# A minibinder against a Vibrionaceae AIG2-like protein

The target was a gamma-glutamylcyclotransferase AIG2-like domain-containing protein from Vibrionaceae, possibly represented here by just one domain.

Target sequence: MYLFGYGSLMNPASRALTGDSGWACPVTVSGLSRHWSNVSEAFISPLVVLEGEGECNGVLVNIDPGSLPDFDRREAGYQRLQLAESNIVLPEDVILDGPVYVYVADARRAPDADKPIAQSYVDTVMAGCLRYSTDFARAFLTTTQGWEGAYHNDRSAPRYPRVAGVSDQDRIEIDRLMQNHLQGVVAPSVNF

Starting binder, 64 residues: VTKEEVFALQYEVQQNILELKDRSVLRELQFELDEIHRNNGNDPDAAAEKMRALLERVREAKRQ

Computed backbone of the complex, before any changes:
């Protein structure tokens, strides 16, 4: 069986901290909308997806069915939804041999100063995307909503508790891509 | 304590967790850190207390 990962699951090093998974495949899913959302987290706004119009890039992670309770425990408060295979754009020669699930939210709330978009979380997700390509990282930026919410550069004291697999070169490239993206969405005075 | 002091402590705990060789123990202690992070946003003193206790457990796990 598979999980669709749309945030930190895209980063192999961060993904390894939360469950036993090896194989991952980059995909795009239709019918999901990804948002920064001030929901269940205490110090940051995490990423969520809602059912709706839109496309959302991410990864399919092959998991053992025996591992599903561990993922359900970690994703408590979300609904596990089965994705229709017709909504999944797979790489050539990839064949799914089981169902695909995603954890969805039912609402969203804009990030605020108490629970901002954390740079350490952005770094983790973007580093994962960069393992595939720069275009995959751009797709994450352009298909994610909520960037106009509060944003905090927390690299000196990371708020995100699973920062892994982020190199100095990744940070340089993330800064370049974010600068270009934020010029189109939010004023360049984002605090770093 | 301040939120910044909580995050510095969280980072110290997390860096020590990354050094654990037993993957199962590592994942359980990471889950506990994630729970503290998720559930204590309105009480930095409680978060710090729980993270200090967790840090000691992580250090003990590294010695075994």
């Amino acid at each position: 069986m598979y999980l669709f990962g749309y945030g930190s699951l895209m980063n192999p090093a961060s993904r390894a901290l939360t469950g036993d998974s090896g194989w991952a495949c980059p995909v795009t899913v239709s019918g999901l909308s990804r948002h920064w959302s001030n929901v269940s987290e205490a110090f940051i706004s995490p990423l969520v997806v809602l059912e709706g119009e839109g496309e959302c890039n991410g990864v399919l992670v092959n998991i053992d069915p025996g591992s599903l309770p561990d993922f359900d425990r970690r994703e408590a408060g979300y609904q596990r939804l089965q994705l229709a295979e017709s909504n999944i754009v797979l790489p050539e020669d990839v064949i799914l041999d089981g169902p695909v699930y995603v954890y969805v939210a039912d609402a969203r709330r804009a990030p605020d100063a108490d629970k901002p978009i954390a740079q350490s979380y952005v770094d983790t997700v973007m580093a994962g995307c960069l393992r595939y390509s720069t275009d995959f990282a751009r797709a994450f930026l352009t298909t994610t909503q909520g960037w106009e919410g509060a944003y905090h550069n927390d690299r000196s004291a990371p708020r995100y508790p699973r920062v892994a697999g982020v190199s100095d070169q990744d940070r340089i490239e993330i800064d370049r891509l974010m600068q270009n993206h934020l010029q189109g969405v939010v004023a360049p005075s984002v605090n770093f | 304590v301040t939120k910044e002091e909580v995050f510095a402590l969280q980072y110290e705990v997390q860096q020590n967790i990354l050094e654990l060789k037993d993957r199962s123990v590592l994942r359980e202690l990471q889950f506990e850190l994630d729970e503290i992070h998720r559930n204590n946003g309105n009480d930095p003193d409680a978060a710090a207390e729980k993270m200090r206790a967790l840090l000691e457990r992580v250090r003990e796990a590294k010695r075994q």

The site spanned four stretches of the target: Ala16 to Asp20, a loop from Ser40 to Ile44, the helical pair Arg73 and Arg74, and a loop from Ala157 to Ala164. The binder met it mainly with helices 1 and 2.

All structures and binding outcomes here were computed, not measured. Each variant was made from the best design so far, called the parent, and compared with it.

## The face of helix 2

R27H was predicted to be harmful. In the parent, the binder's Arg27 had formed a salt bridge with target Asp20, hydrogen-bonded to the backbone of Ala16 and Gly19, and lain along Thr18 to Asp20. Histidine kept no lasting contact, and the binder's pose changed. The shorter, mostly neutral ring probably could not span this stretch.

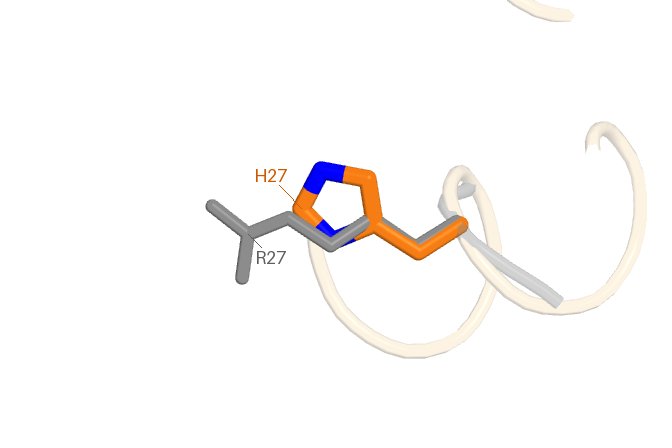
R27H, with the old binder laid onto the new pose, the old side chain gray and the new one orange; target residues, blue elsewhere, are too distant to be drawn. Here and below, any dashes link polar atoms that lie close in one sampled model; the text follows the consensus of the predictions, so the two can differ.

The variant E28Q+F31I+L33M+D34E was predicted to be very harmful, and it could not be placed reliably on the target. The binder's Glu28 had paired with target Arg73, and its Asp34 with target Arg74 and Arg162. Its Phe31 had rested on target Arg73 and Arg74, while its Leu33 only grazed target Pro161. Disturbing the arginines' partners was a plausible cause, though no single change could be blamed.

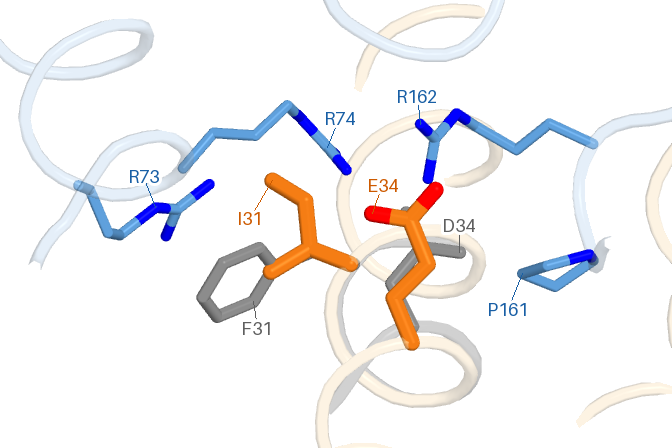
D34E and F31I, laid onto the parent's pose, with target Arg73, Arg74, Pro161 and Arg162.

For F31L+D34A, the prediction was again very harmful, with no dependable pose. Alanine removed the carboxylate that had bridged target Arg74 and Arg162, and leucine removed the flat ring beside target Arg73 and Arg74. Acids and aromatic faces both suit arginine, so either loss may have mattered.

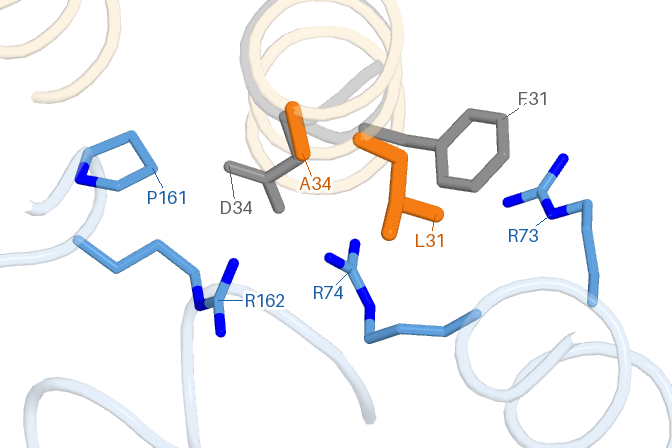
D34A and F31L, laid onto the parent's pose, near target Arg73, Arg74 and Arg162.

## Helix 1 and the target's loops

K3Y was predicted to be helpful, and this variant became the parent. Near the start of helix 1, the binder gave up a salt bridge from Lys3 to target Asp114 and set Tyr3 against target Phe43. Covering a hydrophobic ring may have been worth more than a charge pair competing with water.

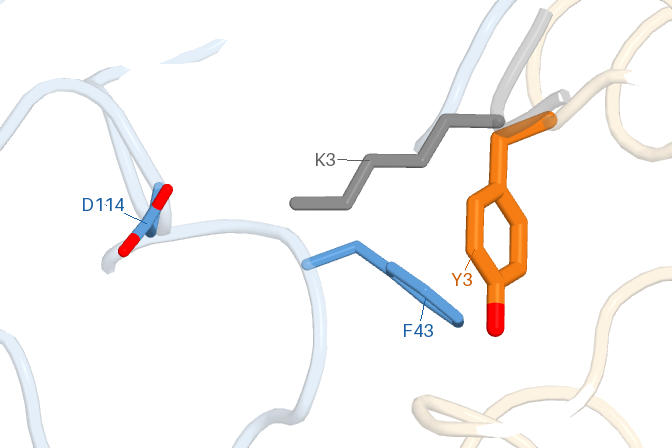
K3Y with target Phe43 and Asp114.

Q10K+E28V was predicted to be very harmful, leaving the binder's position uncertain. The binder's Gln10 had hydrogen-bonded to the backbone of target Arg159 and leaned on Pro161, while its Glu28 had paired with target Arg73. Besides altering those contacts, the changes made the binder more positive, probably a poor match for an arginine-rich site.

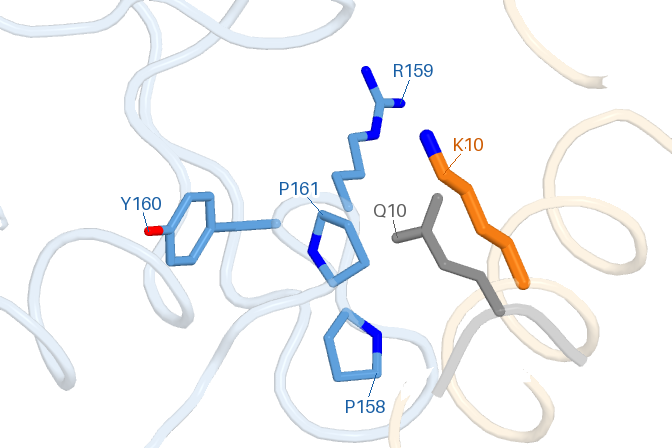
Q10K beside the target loop from Pro158 to Pro161.

Also predicted to be very harmful was Y3M+Q14D+F31Y+L33Q, which gave no reliable pose. In the parent, the binder's Tyr3 had touched target Phe43, its Gln14 target Pro161 and Arg162, its Phe31 target Arg73, and its Leu33 target Pro161. More polar groups around that proline may have been unfavorable, but the four effects could not be separated.

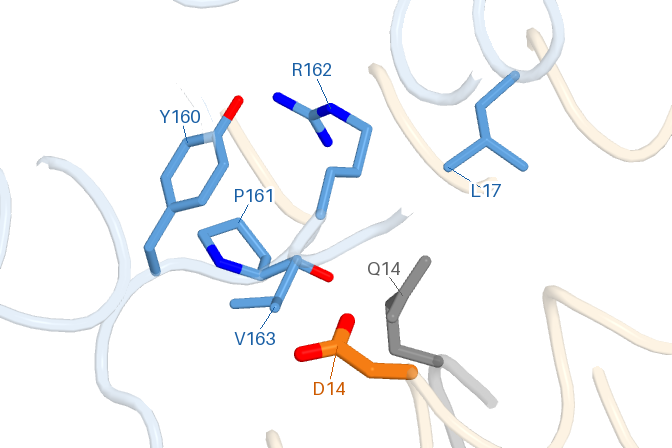
Q14D with target Leu17 and Tyr160 to Val163.

Y11D+R27Y was predicted to be helpful, and both changes were carried forward. The binder's Asp11 lost the contact that Tyr11 had made with target Pro158. On helix 2, Tyr27 gave up arginine's bond to the backbone of target Ala16, but lay along Leu17 to Asp20 and replaced the salt bridge to Asp20 with a hydrogen bond. Elsewhere the binder gained contacts with target Ala42, Ile44 and Arg74, and lost one with Ala157 and a hydrogen bond to Pro161. Tyrosine plausibly had the reach that histidine lacked, although neither change was tested alone.

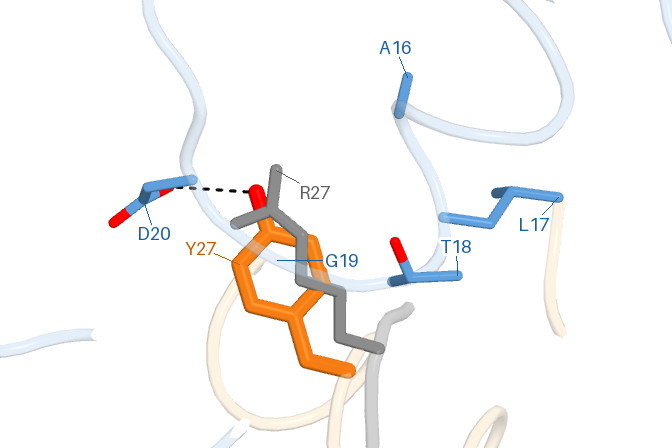
R27Y along target Ala16 to Asp20.

## Around the target's Phe43

N40Q was predicted to be harmful. At the end of helix 2, the binder's Asn40 had shared a backbone-to-backbone hydrogen bond with target Glu41, whereas Gln40 rested on target Phe43. The binder's His37 shifted from target Phe43 to Ala42, and its Gly41 and Asn42 lost hydrogen bonds to target Glu41 and Lys115. These losses apparently outweighed the gains, which included a bond from binder Tyr27 to the backbone of target Asp20.

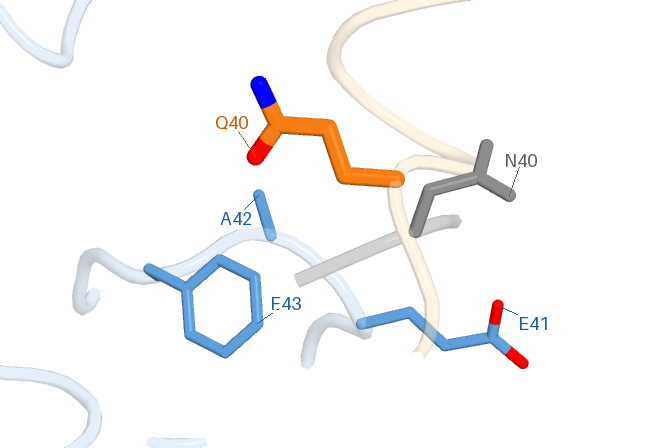
N40Q with target Glu41, Ala42 and Phe43.

The pair Y3L+A8K was likewise predicted to be harmful. The binder's Leu3 still touched target Phe43, and its Lys8 reached target Ala157, which alanine had not. Helix 1 gained further contacts with target Ala157 and Pro158, but the binder's His37, Arg38 and Gly41 lost contacts with target Ile44, Ala42 and Glu41, respectively. Gains on one loop seemed to come at the other's expense.

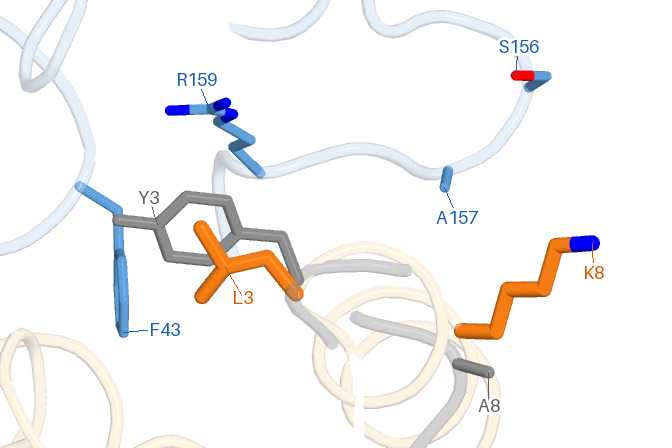
Y3L and A8K with target Phe43, Ser156, Ala157 and Arg159.

On its own, Y3L was predicted to be very harmful. Leucine met target Phe43 as tyrosine had, but the binder lost contacts with target Ile44, Lys115 and the Glu41 backbone, while gaining others at Asp20 and Glu41. The contacts did not explain so large a drop. By comparison, A8K appeared to have softened it in the previous variant.

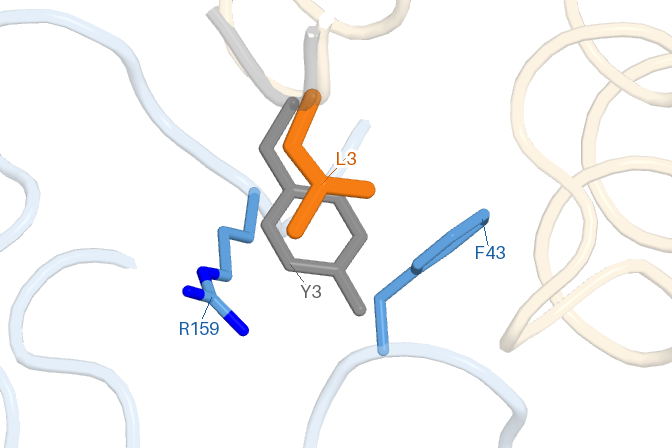
Y3L with target Phe43 and Arg159.

A47V, in helix 3, was predicted to be very harmful. The binder's Ala47 had sat against target Phe43, and with valine no trustworthy pose emerged. There may have been no room for a branched side chain, and valine also favors helices less than alanine does.

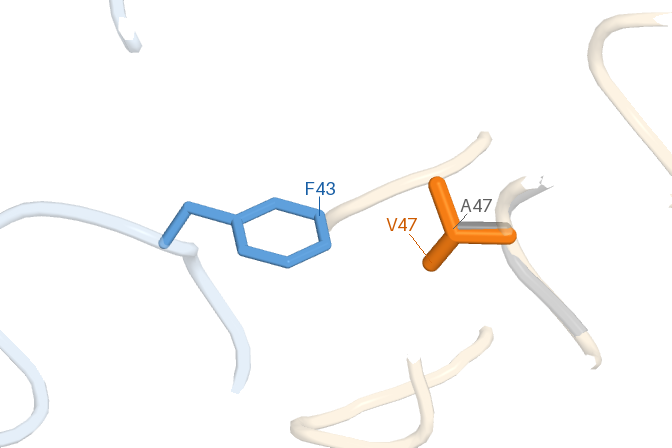
A47V, laid onto the parent's pose, beside target Phe43.

## The target's Pro161 loop and its flanks

The prediction for Q14E was very harmful. The binder's Glu14 touched target Pro161 just as Gln14 had, yet its Tyr27 lost both packing and a hydrogen bond with target Asp20. A charge may have been costly to shield from water beside the proline, though the local contacts did not explain the distant loss.

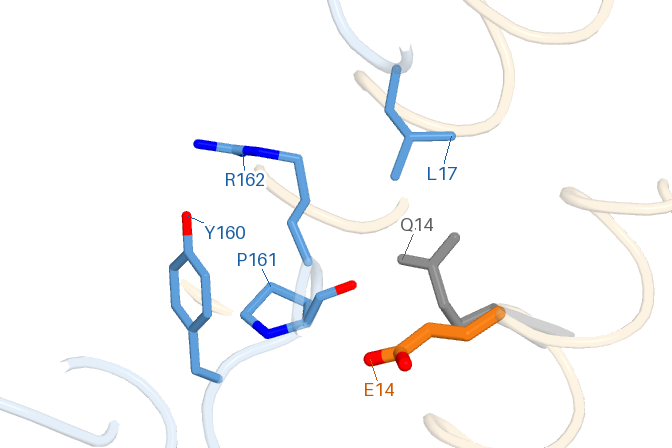
Q14E with target Leu17, Tyr160, Pro161 and Arg162.

Q30K+F31Q+D34W+N40V was predicted to be very harmful as well. In the parent, the binder's Gln30 had lain against target Leu17 and Arg162, its Phe31 and Asp34 had engaged the target's arginines, and its Asn40 had bonded to target Glu41. The variant was modelled on a different surface, with its Trp34 among target Trp147, Tyr151, Met178, Gln179 and Leu182. It had probably lost its match to the original site, and the new packing did not compensate.

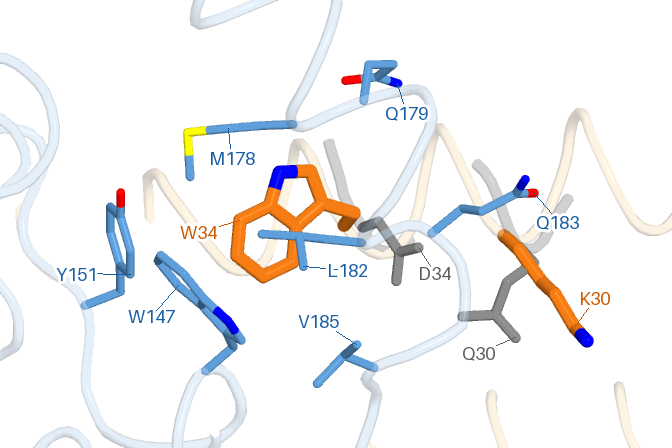
D34W and Q30K, with the old binder laid onto the new pose, near target Trp147, Tyr151, Met178, Gln179, Leu182 and Gln183.

R23Q was predicted to be harmless, making about no difference, and the parent was retained. The binder's Arg23, early in helix 2, had hydrogen-bonded to the backbone of target Ala16, while Gln23 found no steady partner. That bond apparently contributed little.

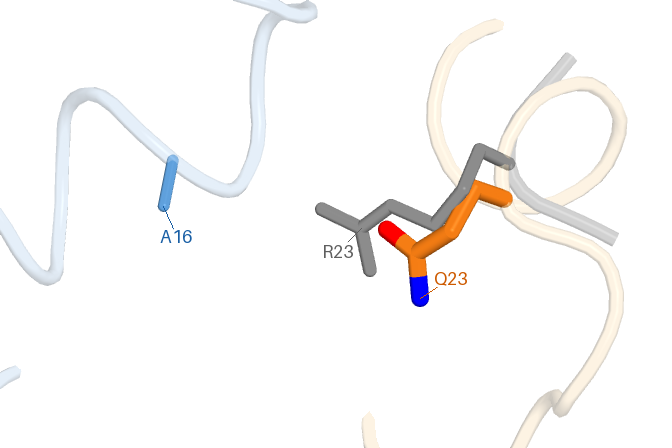
R23Q with target Ala16.

Y3L+F7V+Q14A+N40Q was predicted to be helpful, and all four changes were kept. The binder's Leu3 touched target Arg159 as well as Phe43. Its Val7 kept phenylalanine's contact with target Arg159 but not Phe43, and its Ala14 only brushed target Pro161. Its Gln40 traded the backbone bond with target Glu41 for packing on Ala42 and Phe43 and a hydrogen bond to the Phe43 backbone. Elsewhere, contacts with target Glu41, Ala42 and Pro158 appeared, and hydrogen bonds to Lys115 and Arg159 were lost.

Y3L and N40Q had each been predicted to be harmful alone. Removing the binder's bulky Phe7 may have let them settle around target Phe43, but no variant isolated that effect.

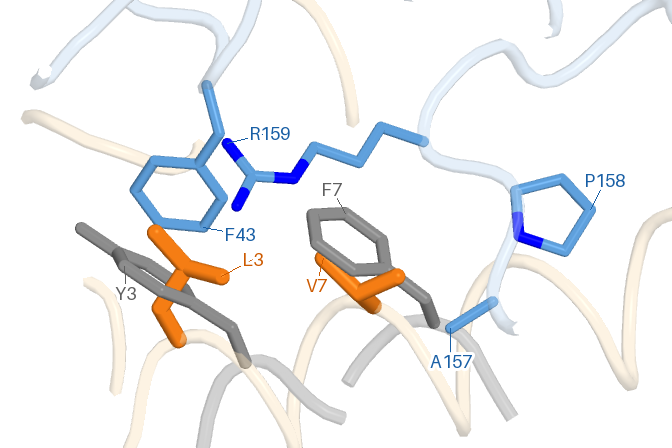
F7V and Y3L with target Phe43 and Ala157 to Arg159.

F31W+R38Q was predicted to be very harmful, with no convincing placement on the target. The binder's Phe31 had lain against target Arg73 and Arg74, and its Arg38 had made backbone-to-backbone hydrogen bonds with target Glu41 and Ala42. Glutamine could in principle keep those bonds, so tryptophan's bulk was a plausible but unproven cause.

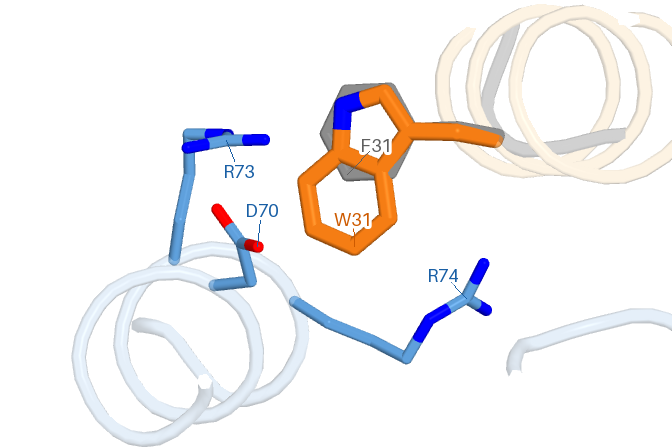
F31W, laid onto the parent's pose, near target Asp70, Arg73 and Arg74.

## The whole interface

The best design differed from the start by K3L+F7V+Y11D+Q14A+R27Y+N40Q. It was predicted to be far better than the starting binder, and its interface was modelled with confidence.

Final sequence: VTLEEVVALQDEVAQNILELKDRSVLYELQFELDEIHRNQGNDPDAAAEKMRALLERVREAKRQ

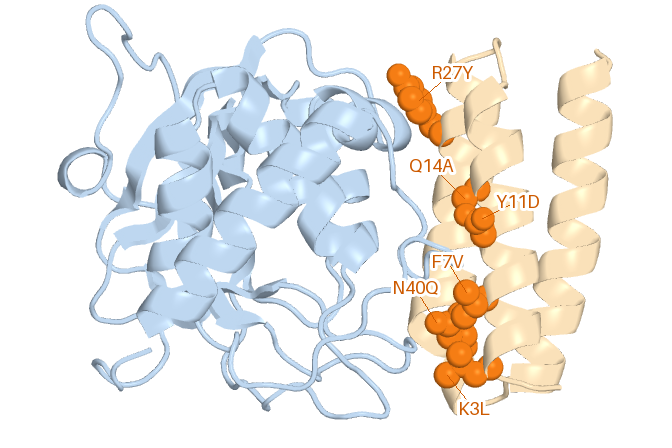
The final complex, with the target pale blue, the binder pale orange and the side chains that differ from the start as orange spheres.

On helix 2, the predictions favored a long side chain with a hydrogen-bonding tip at binder position 27, tyrosine or arginine rather than histidine, reaching target Asp20. They also favored keeping the binder's aromatic Phe31 against target Arg73 and Arg74, and its acidic Asp34 between target Arg74 and Arg162. Every variant replacing either was predicted to be very harmful, although each carried several changes. The binder's Leu18, Leu26 and Gln30 covered target Leu17, while its Arg23 was replaceable.

Along the target's Arg159 and Pro161, the favored designs kept the hydrogen-bonding amide of binder Gln10 and an uncharged residue at position 14. Around target Phe43, they favored a small binder Ala47 and the combination of aliphatic Leu3, Val6 and Val7 with polar Gln40. The binder's His37 packed nearby, and the backbones of its Arg38 and Gly41 bonded to the same target loop.

The predictions argued against an acid at binder position 14, valine at 47, removing the acids that faced the target's arginines, and introducing Leu3 or Gln40 without the accompanying changes.